Antibody Fv design against UPF0342 protein SPJ_1272

The target was UPF0342 protein SPJ_1272 from Streptococcus pneumoniae: MSNIYDSANELSRGLRGLPEYKAVKAAKDAIAADAEASKIFTEYLAFQEEIQKLAHTGQMPDASFQAKMEGFGKQIQGNSLLSEFFTKQQQLAIYLSDIEKIVFEPVSELLK

The starting Fv, numbered sequentially along each chain, was: VH: QITLKESGPTLVKPTQTLTLTCTVSGFSKPRPYVHWIRQPPGKALEWLGVIWIDILFLYNAAFMSRLTITKDNSKNQVVLTMNNMDPVDTATYYCARPRRYRRELAYWGQGTLVTVSS VL: DIQMTQSPSSLSASVGDRVTITCKASQDVDSDLAWYQQKPGKAPKLLIYDTYYLETGVPDRFSGSGYGTDFTFTISSLQPEDIATYFCQQDYSPPFTFGQGTKLEIK

All structures and binding outcomes were computed predictions, not measurements.

1. The first round combined heavy-chain p.Trp52Leu, p.Leu56Gln and p.Leu58Ser. Trp52 had rested on target Ser97, Leu56 on target Gln89 and Ala93, and Leu58 on target Gln90. Predicted affinity was far lower, and the starting design remained the running best. No reliable binding position emerged, possibly because too much nonpolar surface was removed at once.

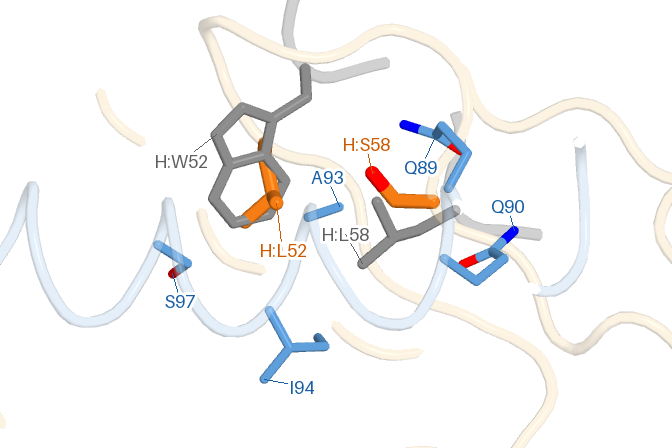
Heavy-chain p.Leu58Ser and p.Trp52Leu are shown with old side chains gray, new ones orange, and target Gln90, Ala93 and Ser97 blue. Dashes in these pictures mark polar contacts in a single prediction; the text goes by what most predictions agree on, which may be fewer bonds.

2. Heavy-chain p.Tyr33Lys and light-chain p.Pro95Leu replaced residues with no stable target contact. Predicted affinity was higher, and this became the running best. Lys33 formed a salt bridge with target Glu100, Leu95 met target Ile94, and the Fv shifted, bringing heavy-chain Leu56 against target Leu96. Either mutation could have been responsible, directly or through that shift.

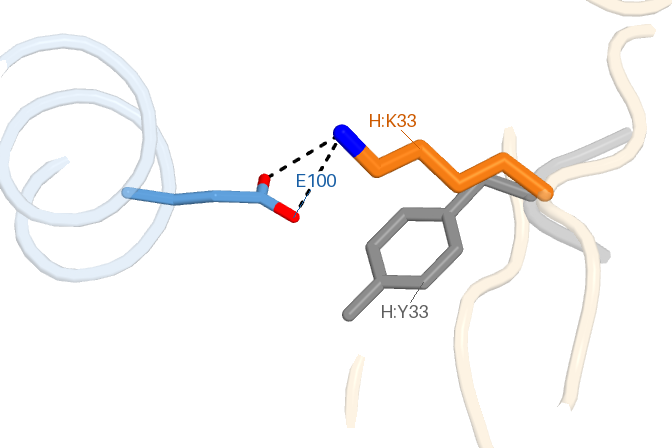
Heavy-chain p.Tyr33Lys is shown with target Glu100.

3. Heavy-chain p.Phe57His changed a residue that lay against target Phe86 and Gln89, with a backbone hydrogen bond to the latter. Predicted affinity was similar, so the mutation was dropped. His57 kept only the packing against Gln89, suggesting the other contacts were dispensable.

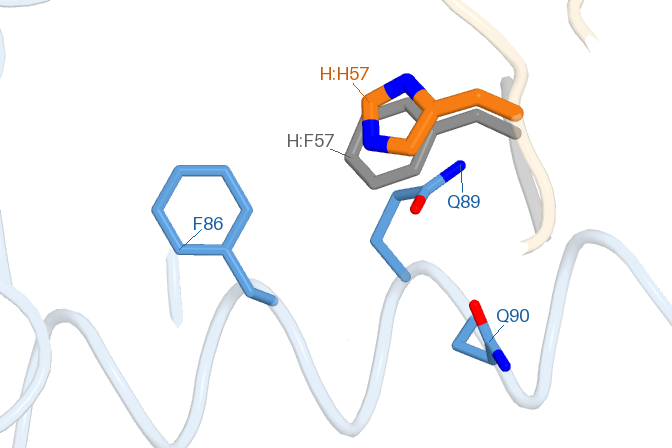
Heavy-chain p.Phe57His is shown with target Phe86, Gln89 and Gln90.

4. Heavy-chain p.Arg102Gly removed a positive charge near target Lys112. By the model, the variant was about as likely to bind, and it was not kept. Gly102 made no lasting contact; any relief from repulsion may have been offset by a floppier loop.

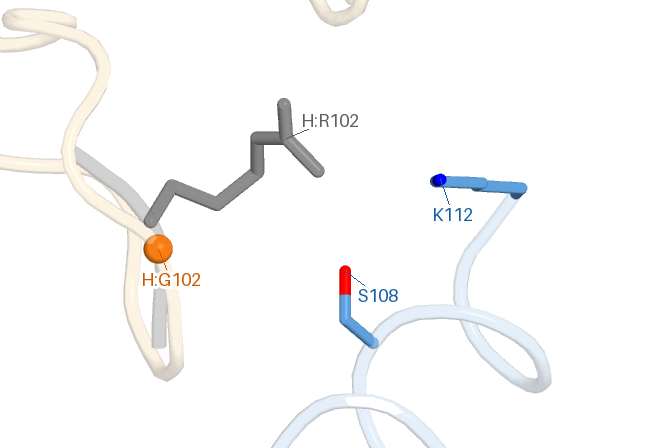
Heavy-chain p.Arg102Gly is shown with target Ser108 and Lys112.

5. Heavy-chain p.Lys33His replaced the salt-bridge partner of target Glu100. Predicted affinity hardly moved, and Lys33 stayed. His33 only grazed the glutamate, so the bridge was probably not essential.

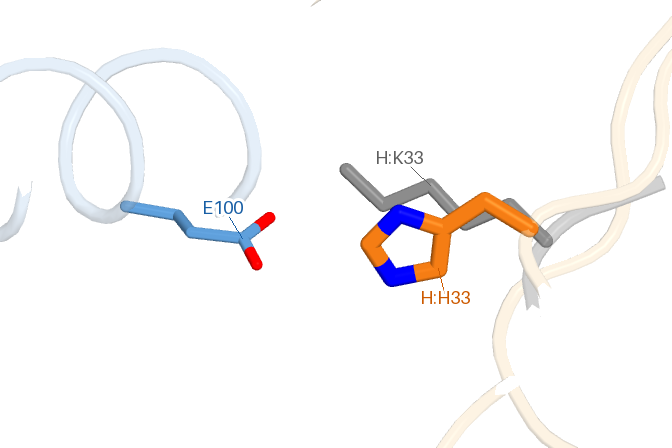
Heavy-chain p.Lys33His is shown with target Glu100.

6. Heavy-chain p.Phe57Ser came with light-chain p.Asp50Trp and p.Tyr53Trp. Phe57 had contacted target Phe86 and Gln89, while target Lys112 had paired with Asp50 and leaned on Tyr53. With predicted affinity about level, none was kept. Trp50 packed against the lysine, perhaps making up for the lost salt bridge, while Ser57 and Trp53 scarcely reached the target.

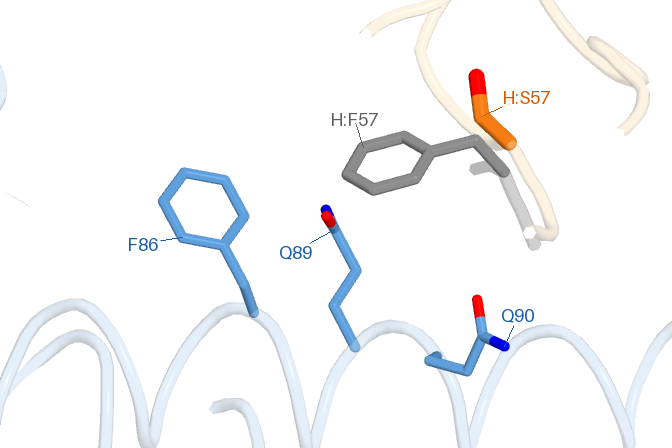
Heavy-chain p.Phe57Ser is shown with target Phe86, Gln89 and Gln90.

7. Light-chain p.Leu54Arg altered a position with no regular target contact. Predicted affinity was essentially unchanged, and the running best stood. Arg54 did not engage the target either, which probably explained the result.

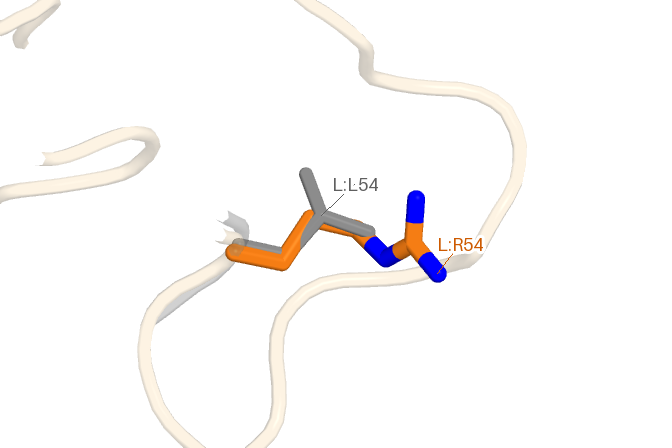
Light-chain p.Leu54Arg is shown, with no target residue close enough to draw.

8. This round tried heavy-chain p.Trp52Arg, p.Ile55Leu and p.Arg100Glu. Trp52 had rested on target Ser97, while Ile55 and Arg100 had brushed target Gln89 and Leu111, respectively. Predicted affinity was comparable, and the set was dropped. Arg52 formed a salt bridge with target Glu100, Leu55 met target Phe41 and Leu45, and heavy-chain Glu100 stayed marginal. The gains may have balanced the lost tryptophan packing.

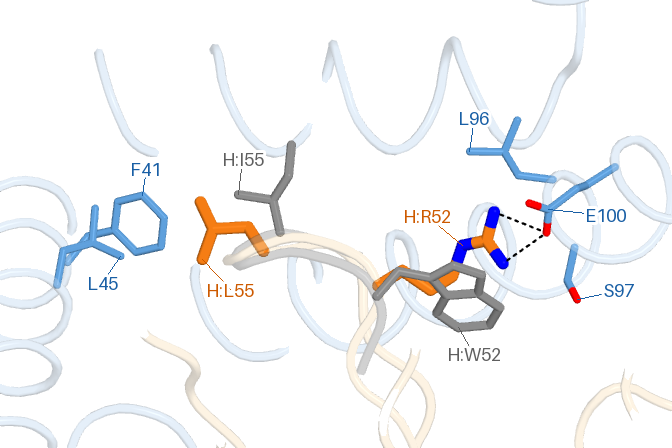
Heavy-chain p.Trp52Arg and p.Ile55Leu are shown with target Phe41, Leu45, Ser97 and Glu100.

9. Light-chain p.Asp32Glu lengthened an acid paired with target Lys101. Binding was about equally likely, by the model, so Asp32 stayed. Glu32 kept the salt bridge and added packing, suggesting that either acid could reach the lysine.

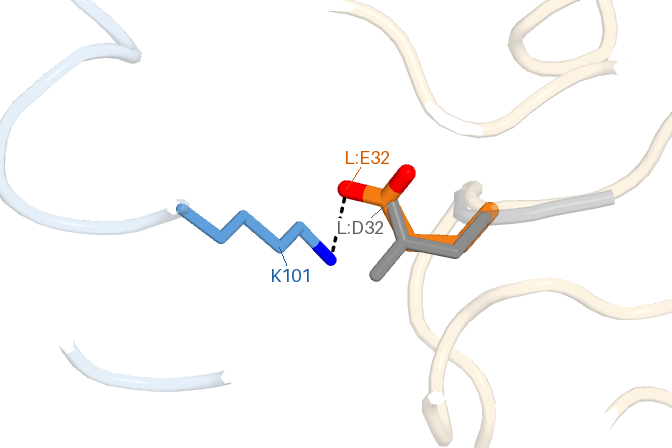
Light-chain p.Asp32Glu is shown with target Lys101.

10. Heavy-chain p.Ile55Gln accompanied light-chain p.Tyr49Asp. Ile55 had grazed target Gln89, and Tyr49 had lain against target Lys112. Predicted affinity held steady, and neither was adopted. Gln55 made a backbone hydrogen bond to target Gln89, and Asp49 a salt bridge to the lysine. These polar contacts may only have repaid the cost of shedding water.

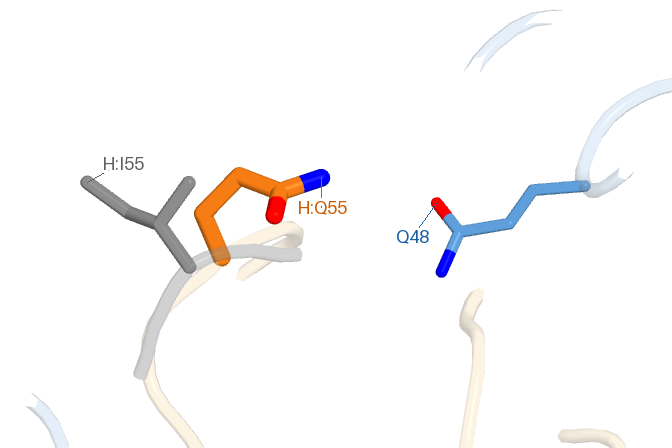
Heavy-chain p.Ile55Gln is shown with target Gln48.

11. Heavy-chain p.Tyr59Asp was paired with light-chain p.Pro94Tyr. Tyr59 had made a backbone hydrogen bond to target Gln90, and Pro94 had sat against target Ile94 and Ser97. The variant was less likely to bind, by the model, and was discarded. Asp59 kept its bond, but Tyr94 touched only target Ile94, and heavy-chain Leu56 and Phe57 changed contacts. The new charge or the loss of compact, rigid proline may have disturbed the fit.

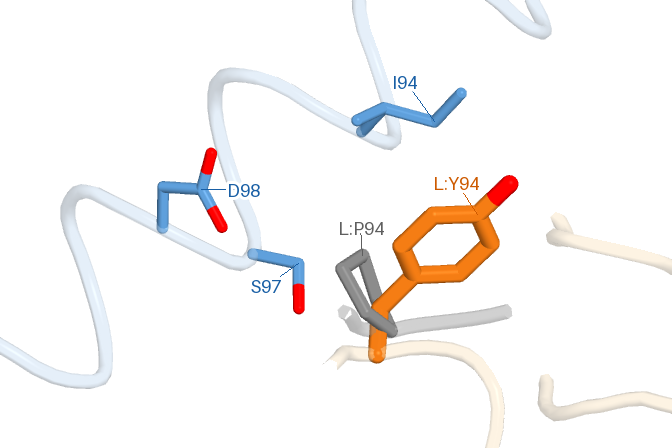
Light-chain p.Pro94Tyr is shown with target Ile94, Ser97 and Asp98.

12. Heavy-chain p.Ile53Ser and p.Ile55Leu joined light-chain p.Leu54Arg. Of the old residues, only Ile55 had reached the target, faintly, at Gln89. Predicted affinity was higher, and all three entered the running best. Leu55 gained a backbone hydrogen bond to target Gln89, as did heavy-chain Ser65 to target Gln77; Ser53 and Arg54 made no stable contact. A subtle loop adjustment was plausible, but no mutation could be singled out, and the Gln89 bond had also appeared without benefit in round 10.

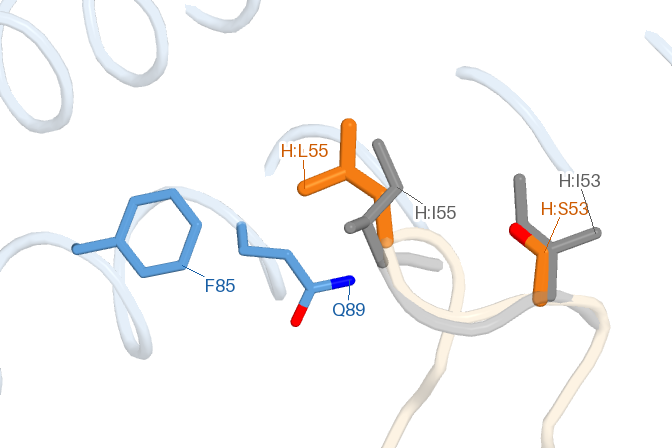
Heavy-chain p.Ile55Leu and p.Ile53Ser are shown with target Phe85 and Gln89.

13. Heavy-chain p.Leu56Gly removed a side chain that had rested on target Leu96. By the model, this design was more likely to bind, making it the running best. Gly56 only skimmed target Gln89, and light-chain Leu95 lost touch with target Ile94. The contacts did not explain the gain, though glycine may have eased backbone strain.

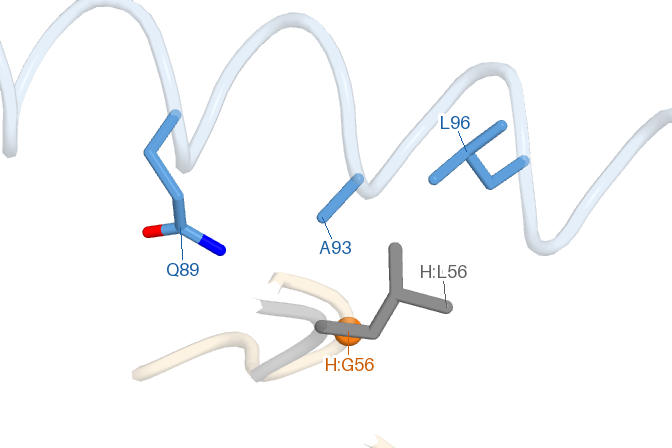
Heavy-chain p.Leu56Gly is shown with target Gln89, Ala93 and Leu96.

14. Heavy-chain p.Leu58Met and p.Tyr101Met came with light-chain p.Tyr49Phe. Leu58 had covered target Gln90, Ala93 and Ile94; Tyr101, target Phe104 and Val107; and Tyr49, target Lys112. Predicted affinity came out lower, and none was kept. Met101 held the same partners, but Met58 lost target Gln90, Phe49 scarcely reached the lysine, and heavy-chain Trp52 left target Ala93 and Ser97. Looser packing along this helix was a possible cause.

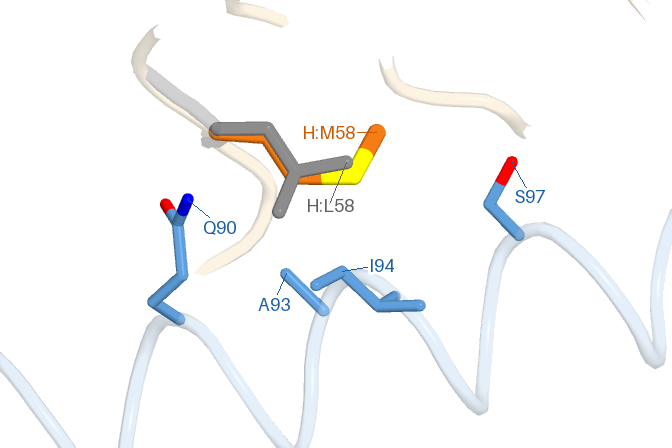
Heavy-chain p.Leu58Met is shown with target Gln90, Ala93, Ile94 and Ser97.

15. Light-chain p.Asp91Trp enlarged a residue that had just brushed target Lys101. Predicted affinity was much the same, and Asp91 stayed. Trp91 lay against the lysine and backbone hydrogen bonds appeared elsewhere, but heavy-chain Thr81 lost target Met69, so the effects may have cancelled.

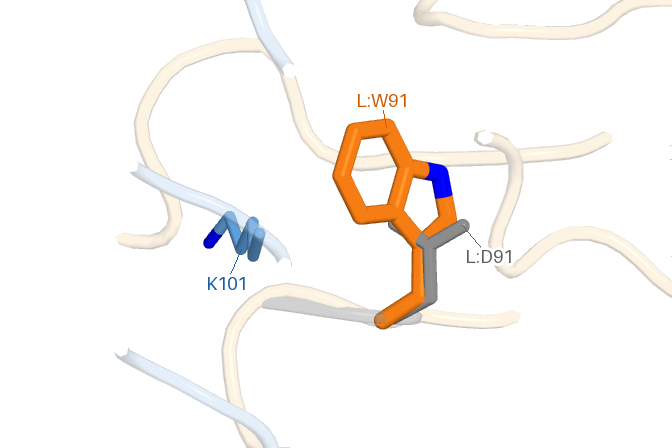
Light-chain p.Asp91Trp is shown with target Lys101.

16. Heavy-chain p.Leu58Phe and p.Arg102Tyr accompanied light-chain p.Tyr92Ile. Leu58 had covered target Gln90, Ala93 and Ile94, Arg102 had hydrogen-bonded to target Ser108, and Tyr92 had grazed target Asp98 and Lys101. Predicted affinity was far lower, and the running best stood. Phe58 kept the same partners, Tyr102 engaged target Ser108 and Leu111, and Ile92 brushed target Asp98. Heavy-chain Trp52 again lost target Ala93 and Ser97, perhaps displaced by the bulkier Phe58, though no mutation was tested alone.

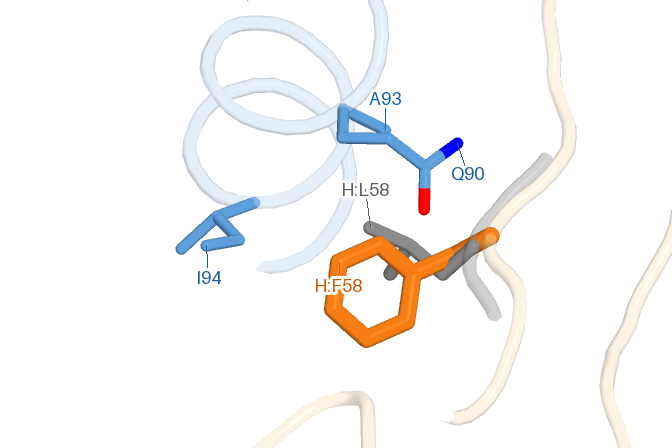
Heavy-chain p.Leu58Phe is shown with target Gln90, Ala93 and Ile94.

17. Heavy-chain p.Tyr59Ser and p.Arg103Ser were combined with light-chain p.Tyr53Glu. Arg103 had hydrogen-bonded to target Ser97, formed a salt bridge with target Asp98 and lain along target Lys101. The Tyr59 backbone had bonded to target Gln90, and Tyr53 had touched target Lys112. The variant was far less likely to bind, by the model, and was dropped. Ser59 kept its bond, but Ser103 and Glu53 disengaged, and heavy-chain Phe57 lost target Phe86 and Gln89. Losing the arginine's polar network plausibly contributed, though the mutations' effects could not be separated.

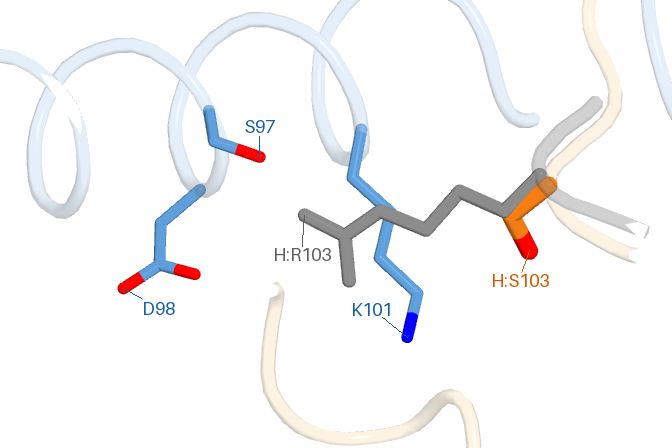
Heavy-chain p.Arg103Ser is shown with target Ser97, Asp98 and Lys101.

The overall best came from round 13, with far higher predicted affinity than the start. It carried heavy-chain p.Tyr33Lys, p.Ile53Ser, p.Ile55Leu and p.Leu56Gly, plus light-chain p.Leu54Arg and p.Pro95Leu: VH: QITLKESGPTLVKPTQTLTLTCTVSGFSKPRPKVHWIRQPPGKALEWLGVIWSDLGFLYNAAFMSRLTITKDNSKNQVVLTMNNMDPVDTATYYCARPRRYRRELAYWGQGTLVTVSS VL: DIQMTQSPSSLSASVGDRVTITCKASQDVDSDLAWYQQKPGKAPKLLIYDTYYRETGVPDRFSGSGYGTDFTFTISSLQPEDIATYFCQQDYSPLFTFGQGTKLEIK

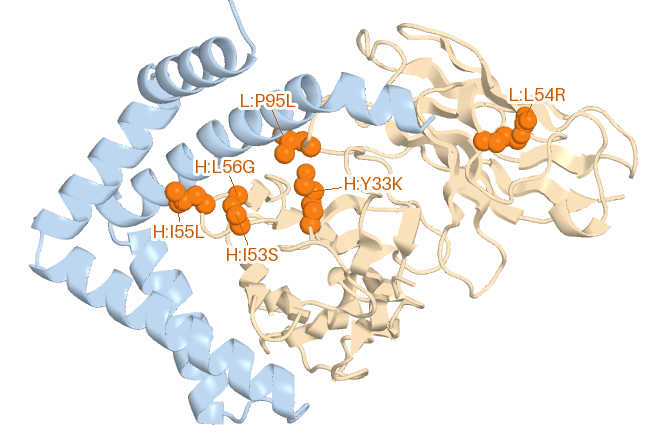
The final complex is shown with the target pale blue, the binder pale orange and side chains differing from the start as orange spheres.

The predictions favored a binder fitted closely along the target's helical surface from Gln89 to Ser108. Heavy-chain Trp52, Leu58 and Tyr101 and light-chain Pro94 supplied nonpolar packing, and heavy-chain positions 55, 57 and 59 supplied backbone hydrogen bonds. Basic heavy-chain Lys33 and Arg103 met target Glu100 and Asp98, while acidic light-chain Asp32 and Asp50 met target Lys101 and Lys112. The heavy-chain framework added contacts between target Gln48 and Met69.

Glycine was favored over leucine at heavy-chain 56, the only gain traced to a single mutation, whereas heavy-chain 33 and 57 tolerated substitution. Added contacts at the target's lysines brought no clear predicted benefit. The predictions argued against replacing heavy-chain Leu58 and, more tentatively, heavy-chain Arg103 or light-chain Pro94, although each was only ever changed alongside other residues.